# Shaping a minibinder against a Ktedonobacteraceae protein

The target is a pyridoxamine 5'-phosphate oxidase N-terminal domain-containing protein from Ktedonobacteraceae.

Target sequence: MADQHLASEKPEFEKAIRHREVPFALPDATTPDGQRILKRLRDEQTIWFTTVDEEGSPHALPVAFVWDEARGTLLTYSAPQGERDRLEHIARNPHVGLHFEMGHDADLLVMTGEASVSRDDPPSNECPAWVEKYRDYFARLGMSLARAAEAAPVSLRIRPQTLRYMRSPF

Starting binder: MTKEELRNLIVKEVLGDDAKNMGKKTLKIFLEFADSMLDVFKGTDVTVEEILEEAHLPKTFFV

This is the structural model for those sequences.
């Protein structure tokens, strides 16, 4: 007969919650942590996207993205199947990782999610949220949003499933 | 530095093995962005190393 651990000590349980992977919920903008998470989702230029190959090995690369709060998903664009292994990885195993680089505040934000090719999204240069986020950056470097959309035409949506947020003590 | 020289450095230093795995159209478009970066930074104090470091960020739109 296996003993169950009782959550009888409130401080220990609260510590575990801060470091635990929890089910994803839309961040609560009325709390400081929710505000920090939402700011990163809105403002970060890139996110690390981890897919798993047929042998179970993780492959991570930074990708451009937008957060779609209305749908509760992250949108990114990829090169066509055959040019980018991640599409084959996702087709076989849609479970993925997402994490940000440690920010200026040294906060860590790590998520798991489920990725799929989207059929309902326009090319990136016709996605208002994408254009709003990246237009000024592209203009500064003389780069064309339309040309980038031609290079990466496949819309991917990742629905977060779990989240771990670890605040910096500084 | 010429555009051809920057393109060669981008393939070698920024893309590495990714260049081998990229489709021809995707690689062409990324190298067009390398040309644009050179045009933007021409006549500034920006070094080749700084251009190469900057190129890793545009890469995130193609990986």
């Amino acid at each position: 007969m296996a003993d169950q651990h009782l959550a009888s000590e409130k401080p220990e349980f609260e510590k575990a919650i801060r470091h635990r992977e929890v089910p994803f919920a839309l961040p609560d903008a009325t709390t400081p942590d929710g505000q920090r998470i939402l700011k990163r989702l809105r403002d970060e230029q890139t996110i690390w996207f981890t897919t798993v190959d047929e042998e179970g090995s993780p492959h991570a690369l930074p990708v451009a993205f937008v957060w779609d709060e209305a749908r509760g998903t992250l949108l990114t664009y990829s090169a066509p199947q055959g040019e980018r292994d991640r599409l084959e990885h996702i087709a076989r195993n849609p479970h993925v990782g997402l994490h940000f680089e440690m920010g200026h505040d040294a906060d860590l934000l790590v998520m798991t999610g489920e990725a799929s090719v989207s059929r309902d999204d326009p090319p990136s240069n016709e996605c208002p949220a994408w254009v709003e986020k990246y237009r000024d950056y592209f203009a500064r470097l003389g780069m064309s949003l339309a040309r980038a959309a031609e290079a990466a035409p496949v819309s991917l949506r990742i629905r977060p499933q779990t989240l771990r947020y670890m605040r910096s003590p500084f | 530095m010429t555009k051809e020289e920057l393109r060669n450095l981008i393939v070698k230093e920024v893309l590495g093995d990714d260049a081998k795995n990229m489709g021809k159209k995707t690689l062409k478009i990324f190298l067009e962005f390398a040309d644009s970066m050179l045009d933007v930074f021409k006549g500034t104090d920006v070094t080749v190393e700084e251009i190469l470091e900057e190129a890793h960020l545009p890469k995130t739109f193609f990986v």

All structures and outcomes here are computed rather than measured, so real binding may differ.

## The binder's C-terminal end and helix 3

With F33M, F61G and V63F, the binder is predicted to bind far less avidly. Its F33 and F61 originally both lean on target F138, and F61 also meets target A64, W130, Y134 and Y137. The variant has no reliable pose. Losing both rings from this hydrophobic patch is a plausible cause, though V63F could contribute.

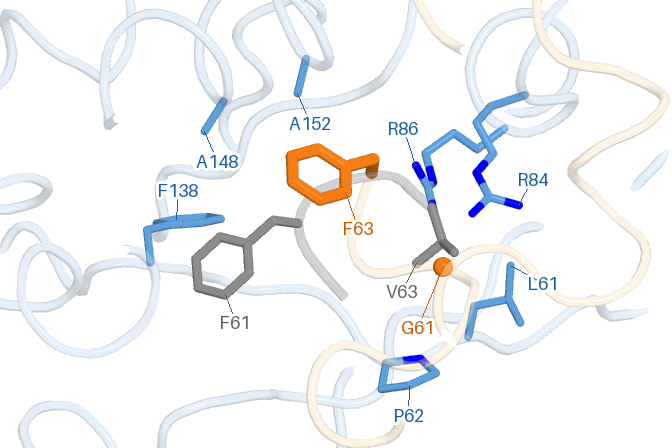
V63F and F61G near target L61, R86 and F138, with old side chains gray, new ones orange and target residues blue. Here and below, any dashes link polar atoms that lie close in one sampled model; the text goes by what most predictions agree on, which may be fewer bonds.

Taken together, E54M, L57Y and F61M appear to disfavor modelled binding. Binder Y57 adds contact with target T46, but M54 gives up a hydrogen bond to target Y137, and M61 misses target W130 and Y137. Those losses may outweigh the gain.

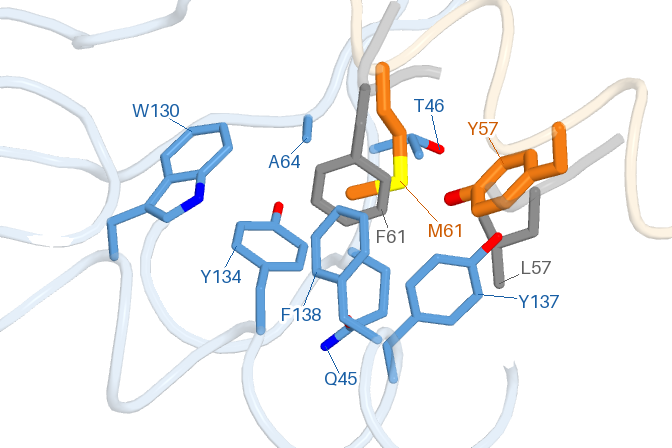
F61M and L57Y beside target T46, W130, Y134 and Y137.

Next to the starting design, the S36L and V63I variant is expected to bind about equally well, and it is not kept. Binder L36 still touches target G142 but loses serine's hydrogen bond to that backbone. Binder I63 reproduces valine's contacts with target L61 and R86.

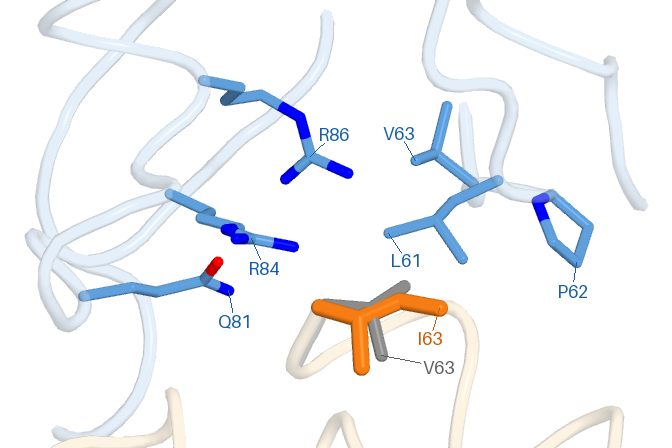
V63I beside target L61, P62 and R86.

Engineered into the starting design, D17E and L57F tighten predicted binding. Binder L57 rests only on target Y137, whereas F57 also reaches target Q45, T46 and Y134. Binder position 17 makes no lasting contact either way, so the broad ring is the likelier contributor, although neither substitution is tested alone. Both are carried forward in the working design.

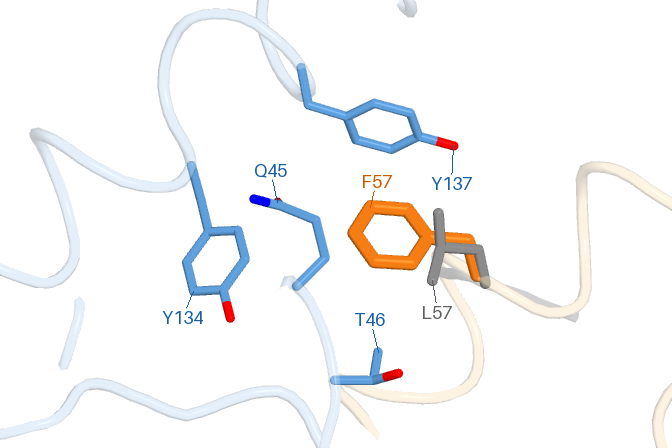
L57F among target Q45, T46, Y134 and Y137.

As for F41H with F57S, the pair sharply weakens predicted affinity. Binder F41 covers target L141 in the working design, while F57 lies against the target's tyrosines. No dependable pose emerges, but a small polar serine would presumably leave much of that aromatic surface uncovered.

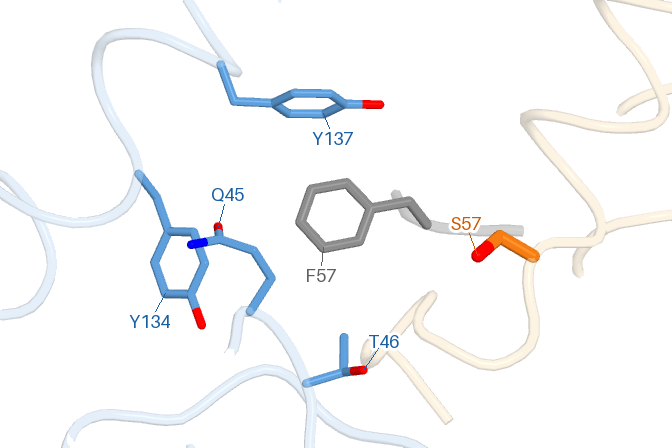
F57S laid onto the earlier design's pose, near target T46, Y134 and Y137.

With E32D, the binder is expected to bind less avidly. Aspartate keeps the salt bridge to target R147, yet the backbone hydrogen bond between binder T60 and target A64 disappears. Perhaps the shorter acid can hold the arginine only if the binder shifts.

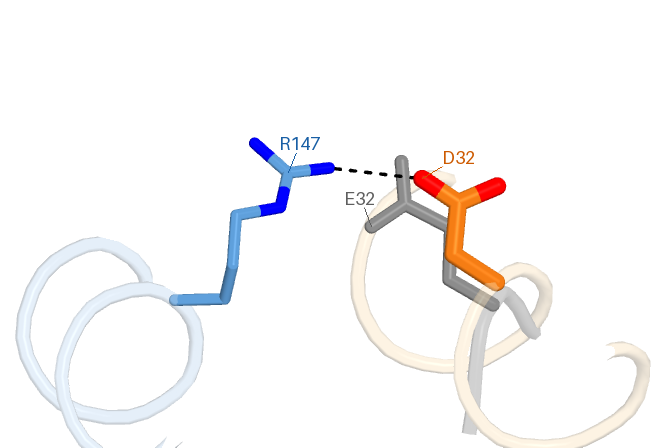
E32D beside target R147.

## The target's G82–R86 stretch and aromatic patch

As a set, D18R, N21R and F61M appear neutral for predicted binding and are left behind. Binder R18 and R21 hydrogen-bond to the backbones of target E83 and G82 respectively, and R21 forms a salt bridge with target D85. However, R18 brings a like charge near target R84, and binder M61 lacks phenylalanine's contact with target Y134. Gains and losses may cancel.

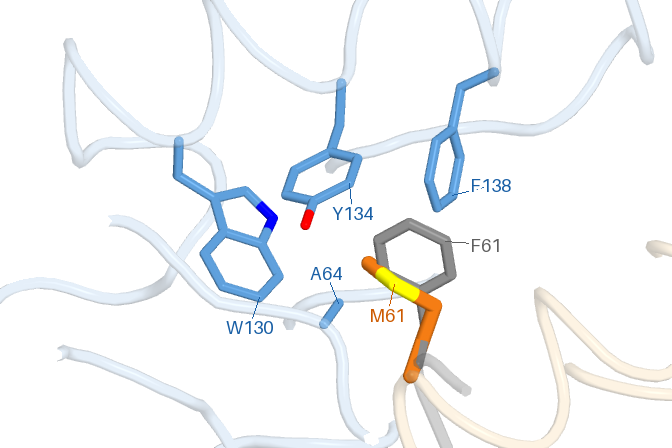
F61M among target A64, W130, Y134 and F138.

Next to the working design, the G23W, F57N and F62Y variant is predicted to bind far worse. It adds bulk to a binder loop near target E83, removes the F57 ring, and puts a hydroxyl on the ring facing target A148 and A151. Any of these could hurt, and without a trustworthy pose the cause stays open.

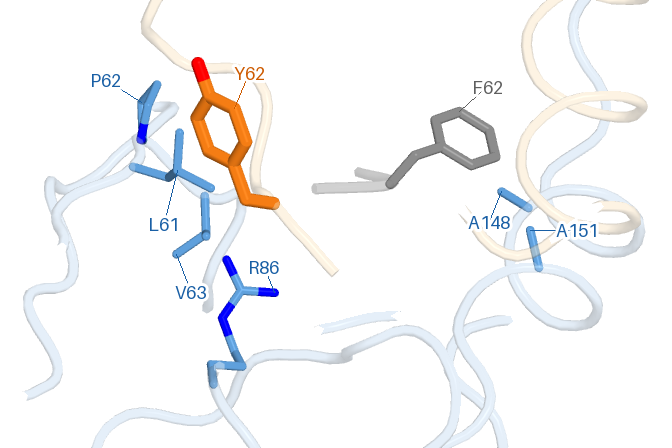
F62Y laid onto the earlier design's pose, near target A148 and A151.

Built into the working design, K25R, F41Q and F57W greatly loosen computed binding. Binder R25 preserves the salt bridge to target E150, but Q41 lets go of target L141. Binder W57 keeps target T46 and Y137 while losing Q45 and Y134, suggesting that ring shape matters more here than size.

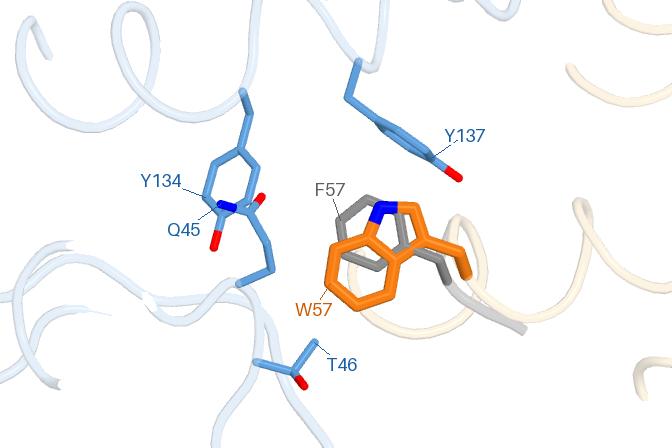
F57W among target Q45, T46, Y134 and Y137.

For G23D with F61E, predicted affinity drops steeply. The variant cannot be placed reliably. Binder F61 normally sits among target A64, W130, Y134 and F138, where burying a carboxylate should be costly. Binder D23 might also repel target E83.

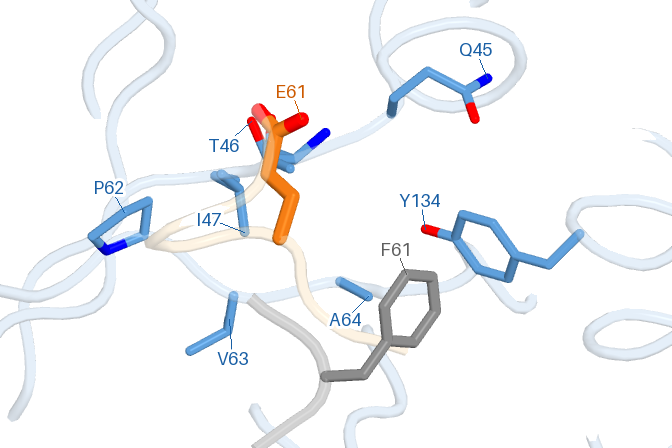
F61E laid onto the earlier design's pose, near target T46, A64 and Y134.

With V63N, the binder may well bind more avidly, according to the prediction. Like valine, binder N63 touches target L61 and hydrogen-bonds through its backbone to target R86. Its amide adds a hydrogen bond to the backbone of target P62, which probably helps, as may a new salt bridge between binder D18 and target R84. V63N joins the working design.

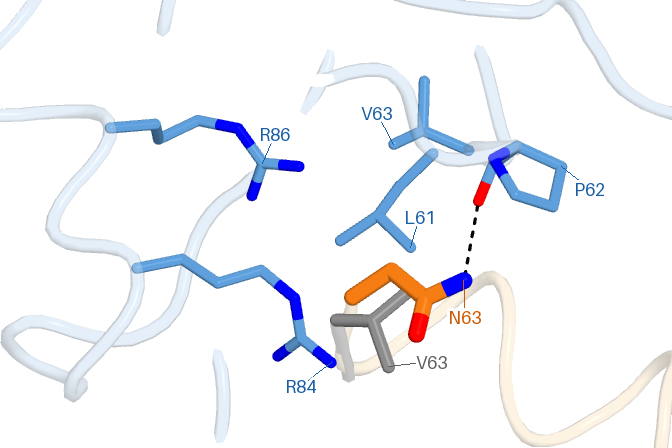
V63N beside target L61, P62, R84 and R86.

Taken as a pair, E54D and F61Y appear to strongly disfavor modelled binding, and no convincing pose results. Binder E54 currently hydrogen-bonds to target Y137 and forms a salt bridge with target R140, which aspartate may be too short to match. The hydroxyl of binder Y61 may also suit its hydrophobic surroundings poorly.

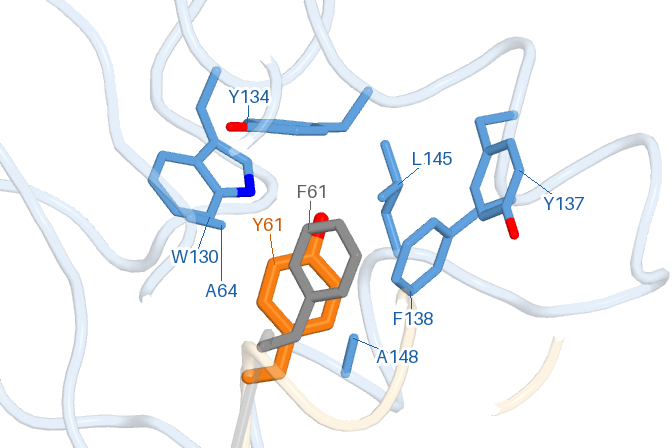
F61Y among target A64, W130, Y134 and F138.

Compared with the working design, the A19E variant is predicted to bind far worse. Neither side chain at this helix 2 position steadily contacts the target, yet binder T26 loses its packing against target A151, as does binder E54 against target Y137 and L141. Direct contacts don't explain this, though the acid might disturb the binder's own fold.

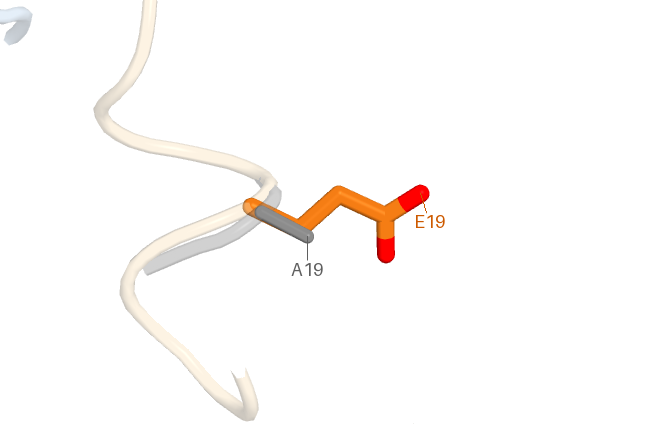
A19E, with no target residue close enough to draw.

## Along the target's Y137–A151 stretch

Engineered into the working design, F33A, S36N and P58L greatly tighten predicted binding. Binder F33 spans target F138, M143, S144, R147 and A148, while A33 touches only M143. Binder N36 keeps serine's hydrogen bond to the backbone of target G142 and adds one to that of L141. Binder L58 retains proline's contact with target Y137 but leaves M143.

Elsewhere, binder I29 gains target M143 and binder F61 regains target Y137, while binder V40 and F41 stop packing against target L141. Removing the bulky ring may let helix 3 settle differently, but no substitution can take sole credit. All three are carried forward.

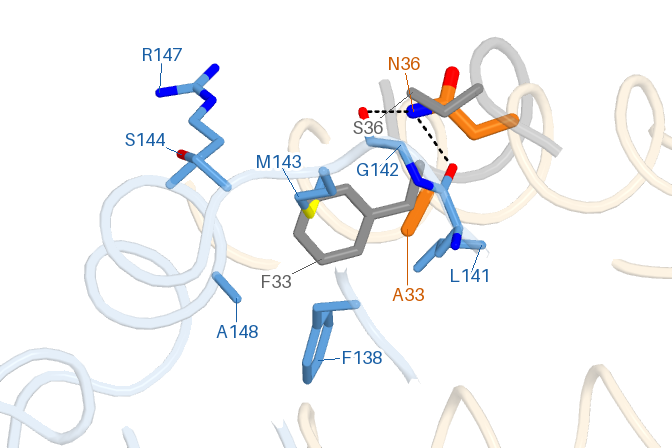
F33A and S36N along target L141, G142, M143 and R147.

As for V40G, it leaves predicted affinity about as is and is not adopted. Binder V40 now only grazes target R140 and L141, so little seems to be lost when glycine drops those contacts.

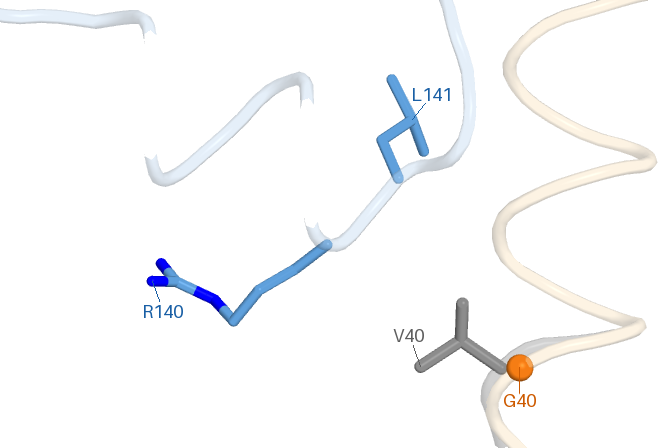
V40G near target R140 and L141.

With A33Y and N36S, the binder is expected to bind less avidly. Binder Y33 recovers much of phenylalanine's old packing and hydrogen-bonds to the backbones of target S144 and A148. Binder S36 keeps asparagine's hydrogen bonds but not its packing against target L141. Meanwhile binder N21 loses its hydrogen bonds to target G82 and E83, so richer local contacts may come at the expense of the overall fit.

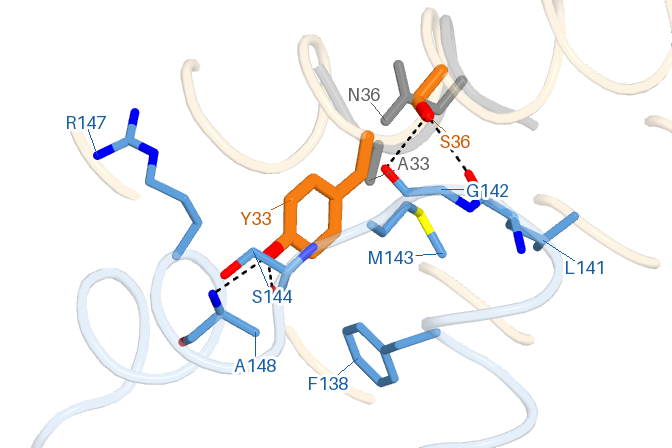
A33Y and N36S along target F138, L141, S144 and A148.

In combination, T26M, T60W and F61I appear to heavily disfavor predicted binding. Binder M26 loses threonine's hydrogen bond to the backbone of target A151. Binder T60 fits against target T46, P62 and V63 and pairs backbones with target A64, whereas W60 keeps only P62, perhaps because it is too bulky. Binder I61 no longer reaches target A64 or W130.

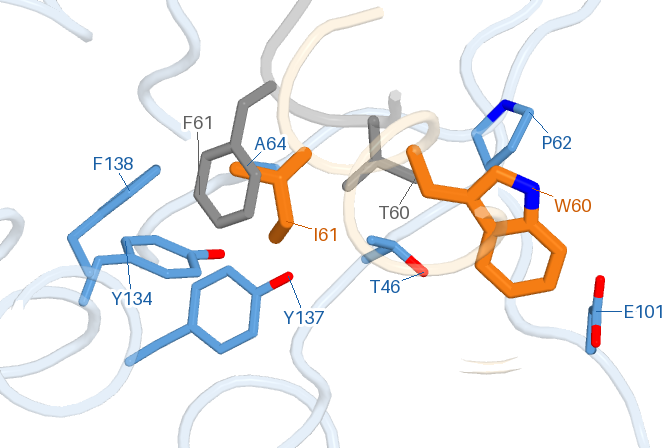
F61I and T60W near target T46, P62, A64 and F138.

Introduced into the working design, D18A, E54M and L58G loosen modelled binding by a wide margin. Binder A18 gives up only a glancing contact with target L61. Binder M54 packs against target Y137, and both M54 and G58 hydrogen-bond to that tyrosine through their backbones. However, leucine's packing is gone, and binder N36 releases target L141. Glycine may also destabilize helix 4.

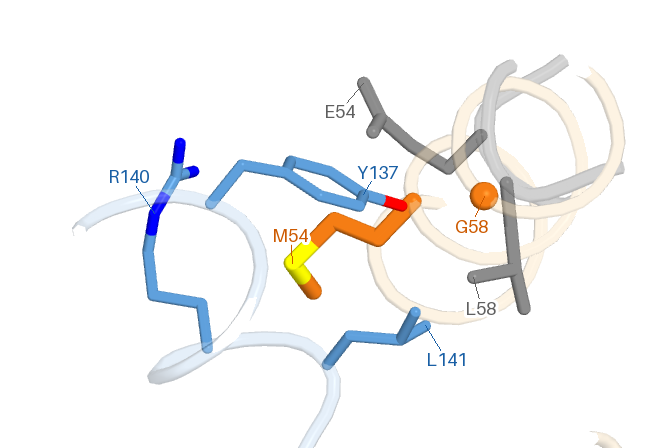
L58G and E54M beside target Y137, R140 and L141.

Tried in this newer background, E32D sharply weakens predicted affinity. This time the salt bridge to target R147 fades to a faint contact, and binder N21 loses its hydrogen bonds to target G82 and E83. Both E32D variants suggest that glutamate's reach lets it hold the arginine without disturbing distant contacts.

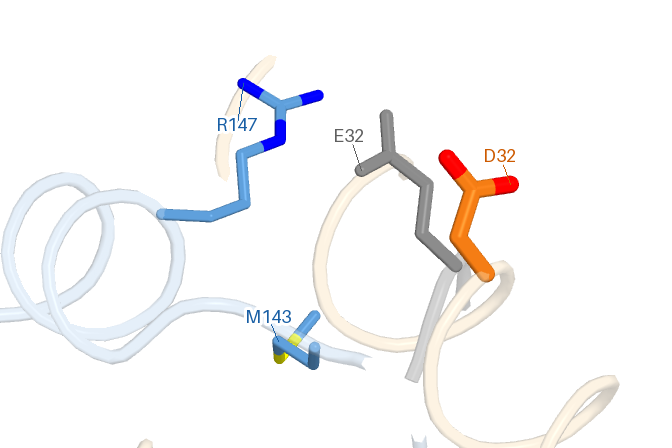
E32D near target M143 and R147.

## The interface as a whole

The best design carries D17E, F33A, S36N, L57F, P58L and V63N. It is predicted to bind far better than the start, with a confidently modelled interface.

Final binder: MTKEELRNLIVKEVLGEDAKNMGKKTLKIFLEAADNMLDVFKGTDVTVEEILEEAHFLKTFFN

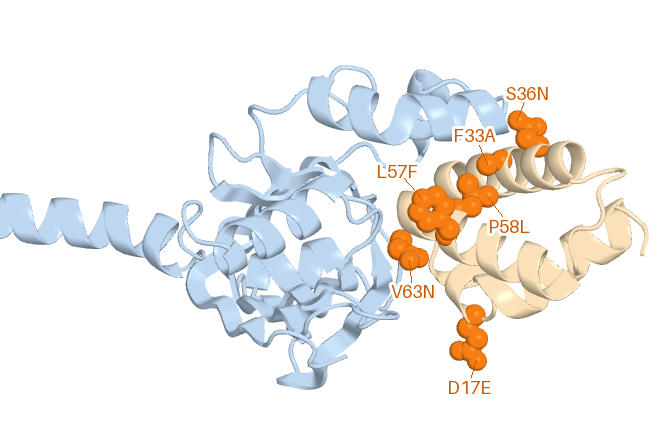
The final complex, with the target pale blue, the binder pale orange and side chains that differ from the start as orange spheres.

The predictions favor phenylalanines at binder positions 57 and 61 against the target's aromatic patch, with L58 beside them and a compact T60 pairing backbones with target A64. On helix 3, they favor a small A33 together with an N36 amide facing the backbone of target L141 and G142, a pair that arrives along with L58. Single substitutions give the clearest support to binder N63, which hydrogen-bonds to target P62, and to binder E32, which is long enough to reach target R147.

The predictions argue against shortening binder E32 or placing glutamate at position 19. Less directly, since other substitutions come along, they discourage small polar residues or tryptophan at 57, glycine at 58, bulk at 60, and glycine, glutamate, tyrosine or isoleucine at 61. Extra contacts at one position seem worth having only when the rest of the interface stays well seated.